# Editing a minibinder against a gamma-glutamylcyclotransferase family protein

The target, a gamma-glutamylcyclotransferase family protein from Bacillaceae, possibly a single domain of it: MFRNLLRGGDIKVRLVFCYGTLRHGESNHSVIKGAILRETTSWTKGTLYDTRNGYPALIESDEGKVYGEVYEVNEQHLERIDILEGFQEGRNHNLYDRIVRTIESKNGNYEAITYVMREPEDHFIEIEGGDWGLYRNKLS

The starting design, an 81-residue minibinder: QYFRGGSFEIELTDEEVGLESKIQIKKLPDGKYLAIPLIIFDDENGDMDAMSVEVTEEEIEEKVKEFKEKYEEKKKEREEQ

In silico complex, binder last:
Amino acid sequence: MFRNLLRGGDIKVRLVFCYGTLRHGESNHSVIKGAILRETTSWTKGTLYDTRNGYPALIESDEGKVYGEVYEVNEQHLERIDILEGFQEGRNHNLYDRIVRTIESKNGNYEAITYVMREPEDHFIEIEGGDWGLYRNKLS
Amino acid sequence: QYFRGGSFEIELTDEEVGLESKIQIKKLPDGKYLAIPLIIFDDENGDMDAMSVEVTEEEIEEKVKEFKEKYEEKKKEREEQ
């Protein structure tokens, strides 16, 4: 009985690692309006790129560090995030793929949904330091 | 919002009725596009109308037009409440 300890709490809480436009103060943050901020500062391995299309991309890598925030989201939030990130199960070419990975913080680790691209395109620019917010501020 | 290249967005807002919206056009690796119209009601419920549709370059103008028409419909509905 995998849910007997959660009888009164069948509501699923999902965690999302936001490293780009969903972060607090970024252009798409309203998509997760009402989500609960769990970690202001967190990170995961990978390489961050500027796609030069107004949004970043995390490429999985054993090296590098990408900074972001962890949010608790409900099912409605997650559906909206999937739409925003261009992810749909069964589509031949998603904009981002949705995975679950370990996100680290000073307060511990989280298993969080993360939207990644499989590989960079030639025109992408690597963001040294792995922080979209700092990088975007330099562009303005 | 002038854009050169494959990806862009158009924002429409109305602060009096609390309506925030955008359509994002994002280029896919195969040369097609993803059209993502988002209409977000800036209220306590965080109501949002969103969809994602794969389109060709030729279909982009029509999708933007459809988005603008939808925005005006939603704005009118909110004004009449």
């Amino acid at each position: 009985m995998f849910r007997n300890l959660l009888r009164g709490g069948d509501i699923k809480v999902r965690l999302v690692f936001c490293y780009g436009t969903l972060r607090h103060g970024e252009s798409n943050h309203s998509v997760i309006k009402g989500a609960i901020l769990r970690e202001t500062t967190s990170w995961t391995k990978g390489t961050l790129y500027d796609t030069r299309n107004g949004y970043p991309a995390l490429i999985e890598s054993d090296e590098g560090k990408v900074y972001g925030e962890v949010y608790e989201v409900n099912e409605q939030h997650l559906e909206r995030i999937d739409i925003l990130e261009g992810f749909q199960e069964g589509r031949n070419h998603n904009l981002y793929d949705r995975i679950v990975r370990t996100i680290e913080s000073k307060n511990g680790n989280y298993e969080a949904i993360t939207y990644v691209m499989r590989e960079p395109e030639d025109h992408f620019i690597e963001i040294e330091g792995g922080d979209w917010g700092l990088y975007r501020n330099k562009l303005s | 919002q002038y854009f050169r290249g494959g990806s862009f967005e158009i924002e429409l807002t109305d602060e009096e009725v609390g309506l925030e919206s955008k359509i994002q056009i994002k280029k896919l690796p195969d040369g097609k596009y993803l059209a993502i119209p988002l209409i977000i009601f800036d209220d306590e419920n965080g109501d949002m109308d969103a969809m994602s549709v794969e389109v060709t370059e030729e279909e982009i103008e029509e999708k933007v037009k459809e988005f603008k028409e939808k925005y005006e419909e939603k704005k009118k509905e909110r004004e009449e409440q």

The target site combines helical residues, including Val31, Arg80, Ile83 and Leu84, with loops carrying Asn28, Lys33, Asn53 and Gly86 through Leu95. Every structure and binding outcome here is computed by a predictive model, and none is measured. Edits always name binder positions, and each mutant is compared with the working design, the best so far.

## 1. K22M/L34F

Q: Binder Lys22 hydrogen-bonds to target Asn28 and the Ser27 backbone, while binder Leu34 rests against target Gly86. What does K22M/L34F do?

A: The mutant is predicted to bind far worse, with no reliable placement. Methionine cannot make lysine's hydrogen bonds, and phenylalanine may crowd the target backbone.

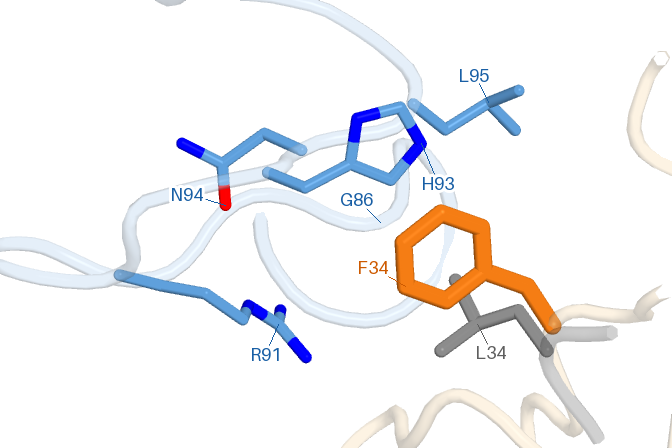
L34F near target Gly86, Arg91 and His93, with the old side chain gray, the new one orange and target residues blue. Only one of the repeated predictions is pictured each time, with dashes for its possible hydrogen bonds; the text goes by what most predictions agree on, which may be fewer bonds.

## 2. S7K/E20Q/P29A

Q: Binder Ser7 lies against target Asn53; binder Glu20 and Pro29 graze target Ser30 and Glu121, respectively. How does S7K/E20Q/P29A fare?

A: Predicted binding is reduced. Gln20 keeps its faint contact, but Lys7 and Ala29 find no lasting partner, which may explain the drop.

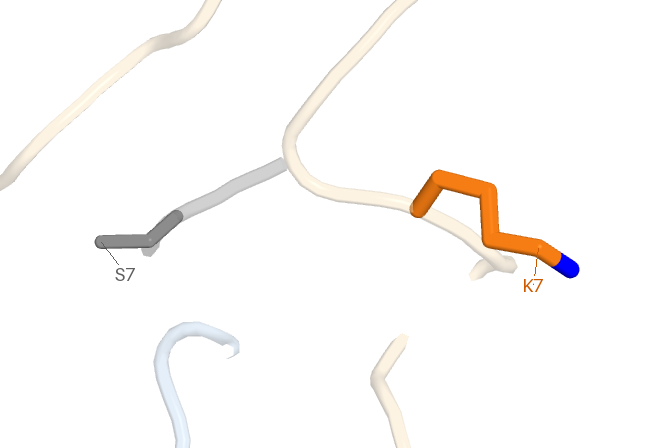
S7K, with the old binder overlaid on the new pose and no target residue near enough to draw.

## 3. F3Y/L34F/D42E

Q: Binder Phe3 brushes target Asn53, Leu34 meets target Gly86, and Asp42 forms a salt bridge with target Lys33. What about F3Y/L34F/D42E?

A: It comes out far behind in the prediction, without a dependable pose. Both failed placements share L34F, making that edit a suspect.

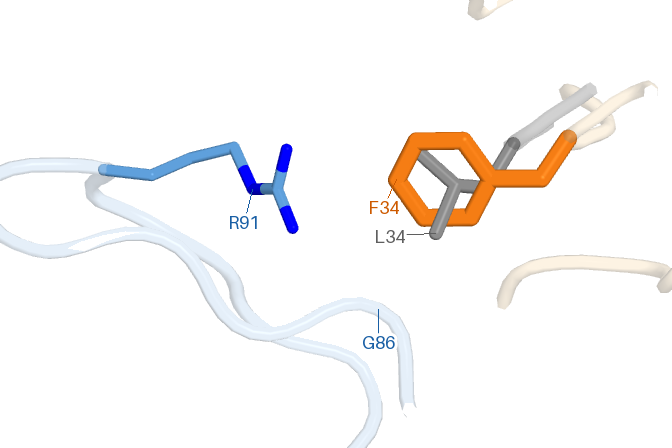
L34F beside target Gly86 and Arg91.

## 4. M51Y/K65E

Q: Binder loop residue Met51 skims target Ile83, and helical Lys65 has no regular partner. Does M51Y/K65E matter?

A: Predicted binding is improved, and this becomes the working design. Neither edited position gains a contact, but binder Glu54 now forms a salt bridge with target Arg91, suggesting an indirect benefit from either edit or both.

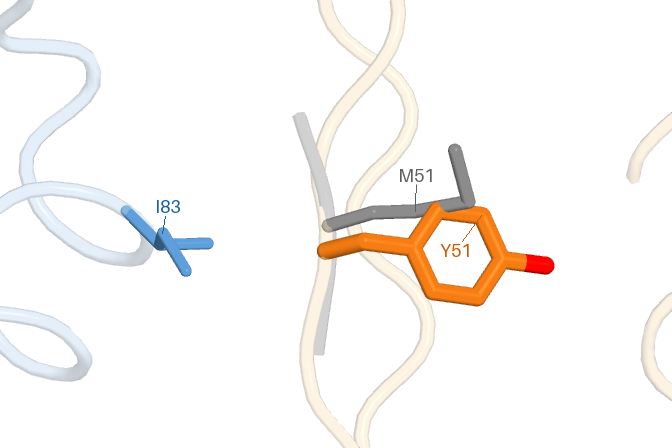
M51Y beside target Ile83.

## 5. D30N/L34Y/I40M

Q: Binder Asp30 leans on target His93, Leu34 on target Gly86, and Ile40 lightly on target Ser30. What follows from D30N/L34Y/I40M?

A: The mutant is predicted to bind much worse. Binder Tyr34 hydrogen-bonds to target Arg91, but the Glu54 salt bridge disappears, as does binder Met48's backbone hydrogen bond to target Arg80. The ring may gain its contact by displacing others.

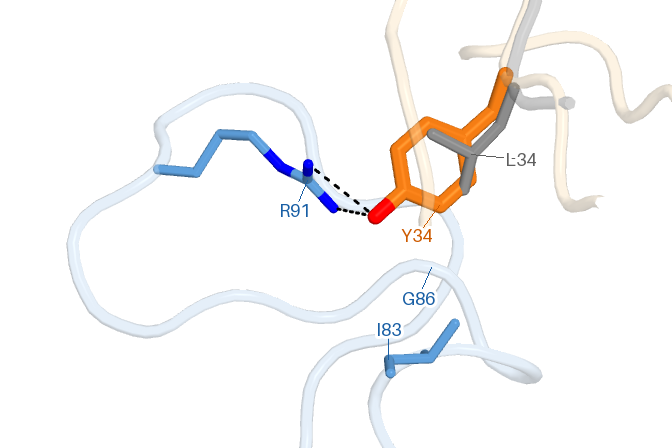
L34Y with target Ile83, Gly86 and Arg91.

## 6. E20K/Y51A

Q: Binder Glu20 and Tyr51 only graze target Ser30 and Ile83, respectively. Where does E20K/Y51A land?

A: It falls behind in the prediction. Lys20 loses touch with the target, Ala51 keeps its slight contact, and the Glu54 salt bridge goes. Tyrosine may help position that bridge, though the charge reversal could also contribute.

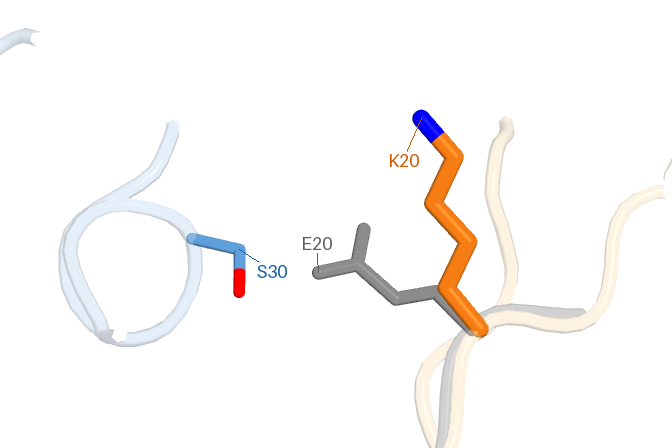
E20K near target Ser30.

## 7. P29T/D42G

Q: In the binder's loops, Pro29 now sits against target His93, and Asp42 pairs with target Lys33. What happens with P29T/D42G?

A: Predicted binding is reduced. Binder positions 29 and 30 leave target His93, and the salt bridges from positions 42 and 54 vanish. Removing proline and adding glycine may loosen both loops.

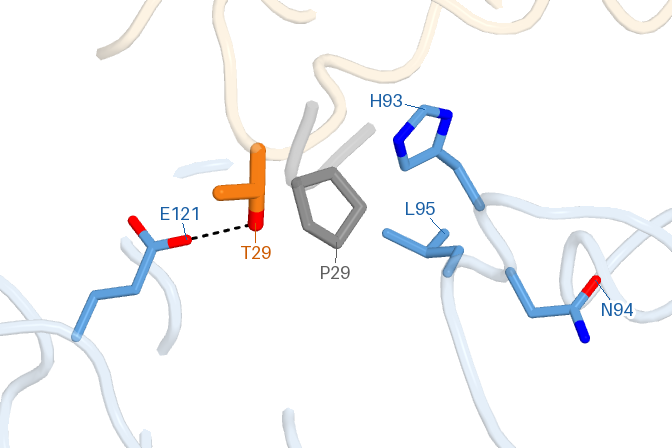
P29T near target His93, Asn94, Leu95 and Glu121.

## 8. S7E/L34T/S52V

Q: Binder Ser7 contacts target Asn53, Leu34 contacts target Gly86, and Ser52 brushes target Ile83 and Arg91. How does S7E/L34T/S52V compare?

A: Predicted binding is sharply reduced, and the placement is uncertain. Threonine is smaller than leucine, so if position 34 is responsible, shape probably matters as well as size.

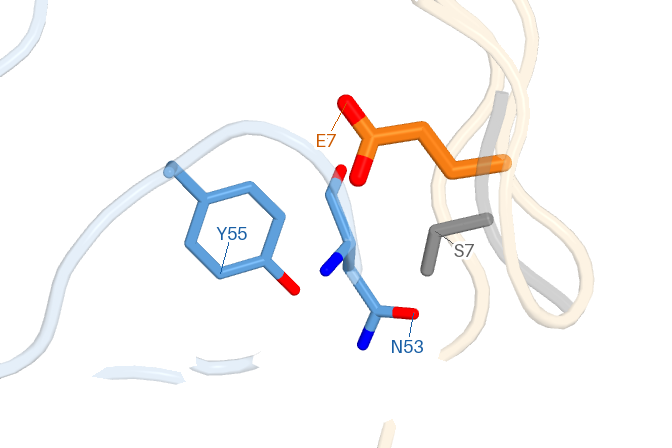
S7E near target Asn53 and Tyr55.

## 9. K27F/D47Y

Q: Binder Lys27 and Asp47 lie at the fringe, just reaching target Leu95 and Arg80, respectively. What does K27F/D47Y bring?

A: This mutant comes out far behind in the prediction. Both rings keep the same marginal contacts, which leaves the loss unexplained.

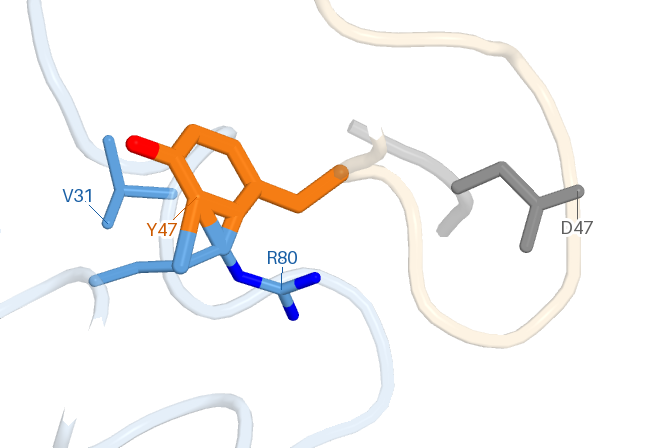
D47Y near target Val31 and Arg80.

## 10. T13K/S21L/L38M

Q: Binder Thr13 and Ser21 have no consistent target partner, while Leu38 skims target Leu84. What comes of T13K/S21L/L38M?

A: It is predicted to bind better and becomes the working design. Met38 also brushes target Val31, yet binder Lys22 loses its bond to target Asn28, and Asp42 its salt bridge. These contacts hardly explain the gain; the other edits might support the binder's sheet.

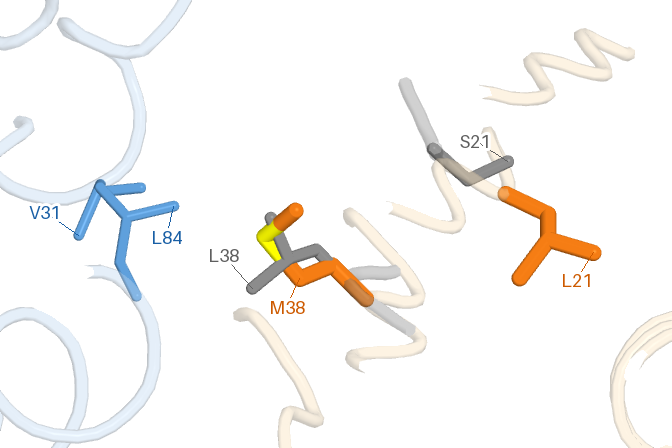
L38M and S21L, with target Val31 and Leu84.

## 11. K22R/D47N

Q: Binder Lys22 still hydrogen-bonds to the backbone of target Ser27, and Asp47 grazes target Arg80. What is the effect of K22R/D47N?

A: Predicted binding is essentially unchanged, so the working design stays. Arg22 bonds to both target Ser27 and Asn28, while Asn47 remains peripheral. Both edits preserve polar character, which may be enough here.

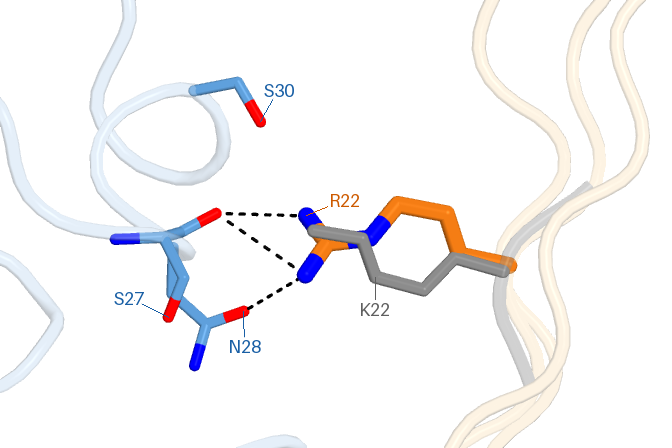
K22R with target Ser27, Asn28 and Ser30.

## 12. S7N/A50W

Q: Binder Ser7 rests on target Asn53, and Ala50 only just reaches target Ile83. How does S7N/A50W do?

A: The mutant is predicted to bind far worse. Asn7 keeps its partner, and Trp50 presses against target Val31 and Arg80. The large, rigid ring may fit poorly between the target's helices, though S7N could share the blame.

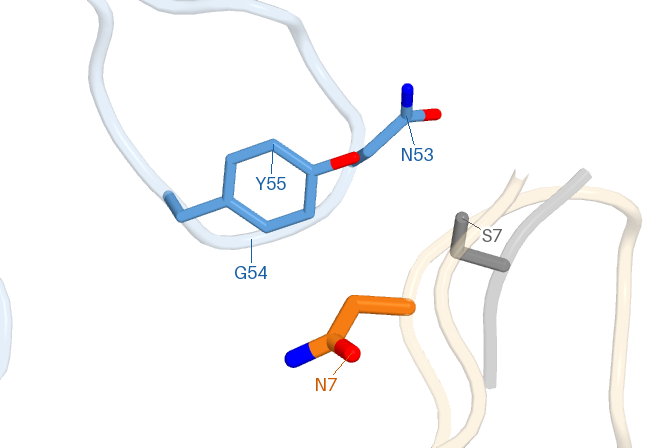
S7N with target Asn53, Gly54 and Tyr55.

## 13. Q24E/I36M

Q: Binder Gln24 hydrogen-bonds to target Asn28, and Ile36 nestles against target Ile83 and Leu84. What does Q24E/I36M change?

A: Predicted binding is greatly reduced. Both positions keep their partners and hydrogen bonds appear elsewhere, but binder Pro29 and Asp30 leave target His93. The added charge or the loss of isoleucine's branching may shift the sheet.

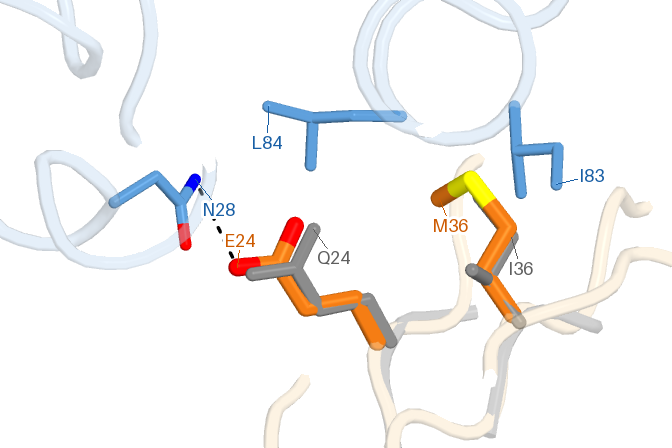
I36M and Q24E with target Asn28, Ile83 and Leu84.

## 14. K26D/L28E

Q: Binder Lys26 lies along target Tyr55 and Leu95 and hydrogen-bonds to the Leu84 backbone; binder Leu28 also meets target Leu95. What about K26D/L28E?

A: It lands far behind in the prediction, with no trustworthy pose. Acidic groups probably suit this hydrophobic patch badly, and aspartate cannot replace lysine as a hydrogen-bond donor.

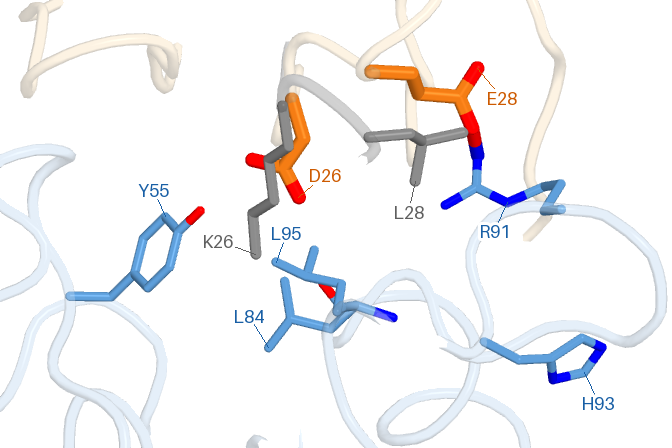
K26D and L28E near target Tyr55, Leu84 and Leu95.

## 15. L34F/I40V/Y51F

Q: Binder Leu34 abuts target Gly86, while Ile40 and Tyr51 brush target Ser30 and Ile83, respectively. How does L34F/I40V/Y51F turn out?

A: It is predicted to bind much worse. Phe34 reaches target Arg91, but binder Pro29 leaves target His93, Ile36 leaves target Ile83, and the Glu54 salt bridge breaks. Again, a ring at position 34 may disturb its neighbours.

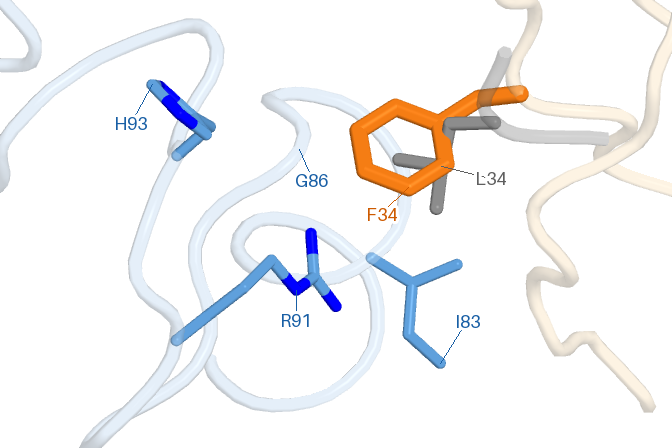
L34F with target Ile83, Gly86, Arg91 and His93.

## 16. Q24Y/P29R

Q: Binder Gln24 bonds to target Asn28, and Pro29 rests on target His93. What results from Q24Y/P29R?

A: The prediction comes out about level, and the working design stands. Tyr24 keeps the hydrogen bond and adds target Leu84. Arg29 forms a salt bridge with target Glu121 and bonds to the Glu119 backbone. Losing the His93 contact and the Glu54 bridge may offset these gains.

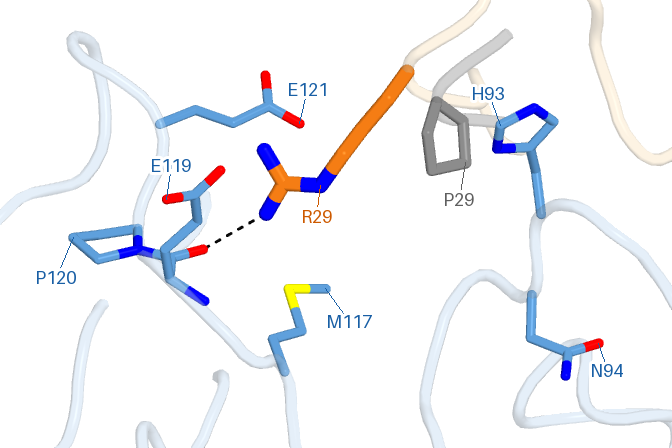
P29R near target His93, Glu119 and Glu121.

## 17. D30S/I36T

Q: Binder Asp30 contacts target His93, and Ile36 covers target Ile83 and Leu84. Where does D30S/I36T stand?

A: Predicted binding is strongly reduced. Binder Ser30 only skims target His93, and Thr36 only skims target Ile83. Threonine keeps the branching but is probably too small and polar for this patch.

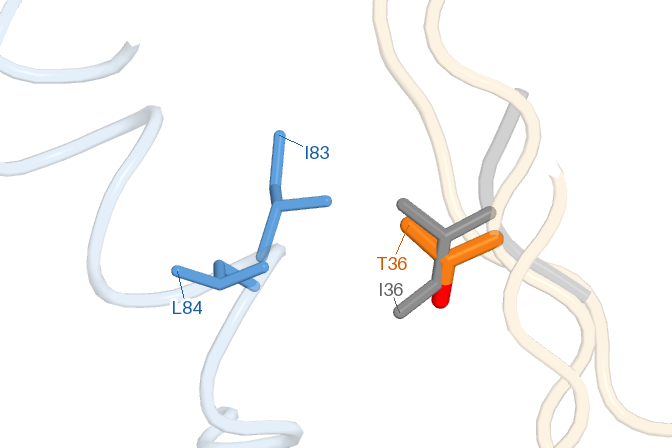
I36T with target Ile83 and Leu84.

## 18. S7T/D47L

Q: Binder Ser7 touches target Asn53, and Asp47 sits just within reach of target Arg80. What does S7T/D47L do?

A: The mutant is predicted to bind worse. Both contacts persist, and binder Pro29 even gains target Asn94, so the contacts offer no explanation. Position 47 may prefer a small polar residue.

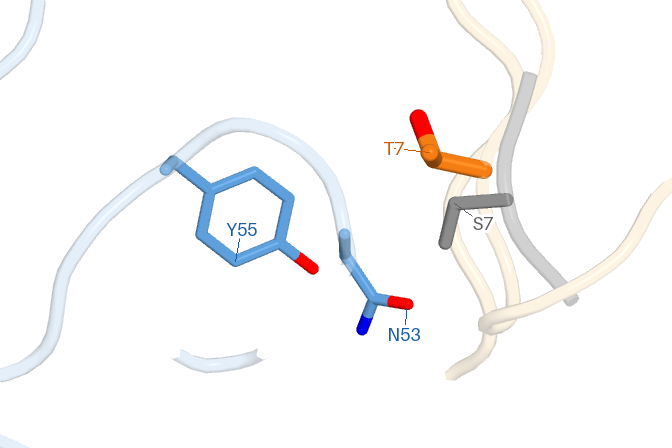
S7T with target Asn53 and Tyr55.

## 19. M38L/A50M

Q: Binder Met38 lightly touches target Val31 and Leu84, and Ala50 grazes target Ile83. How does M38L/A50M fare?

A: It comes out ahead in the prediction and becomes the working design. The restored Leu38 only brushes target Val31, while Met50 settles among target Val31, Arg80, Ile83 and Leu84. Flexible methionine plausibly fills a space that tryptophan fits poorly, though neither edit is tested alone.

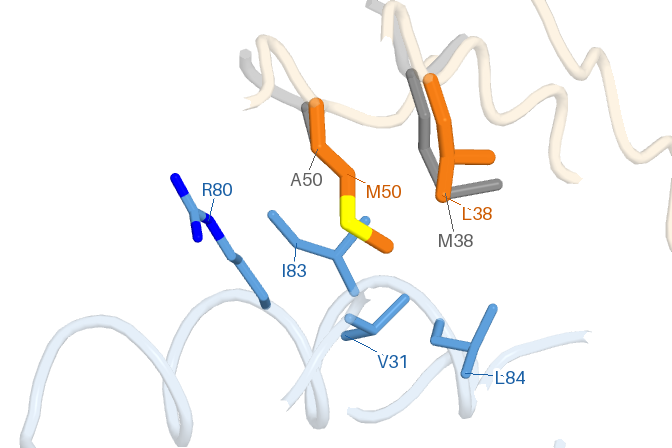
A50M and M38L with target Val31, Arg80, Ile83 and Leu84.

## What the target wants

The best design carries T13K/S21L/A50M/M51Y/K65E and is predicted to bind far better than the start, with a confidently modelled interface.

Its sequence: QYFRGGSFEIELKDEEVGLELKIQIKKLPDGKYLAIPLIIFDDENGDMDMYSVEVTEEEIEEKVEEFKEKYEEKKKEREEQ

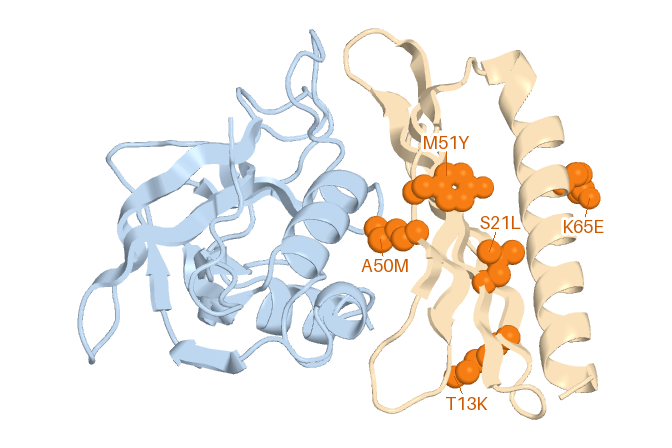
The final complex, with the target pale blue, the binder pale orange and side chains that differ from the start as orange spheres.

The predictions favor nonpolar, nonaromatic side chains against the target's helices: binder Ile36 on target Ile83 and Leu84, and binder Met48 and Met50 around target Val31 and Arg80. They also favor hydrogen-bonding residues at binder positions 22 and 24, facing target Ser27 and Asn28, and binder Lys26 and Leu28 against target Leu95. At the edges, binder Ser7 meets target Asn53, Pro29 and Asp30 meet target His93, and Glu54 pairs with target Arg91.

Since edits come in groups, the warnings are inferences. On the binder, avoid replacing Leu34 or Ile36, acids at 24, 26 and 28, large hydrophobic residues at 47, and tryptophan at 50. The predictions favor filling the space beside the target's helices while keeping the surrounding contacts in place.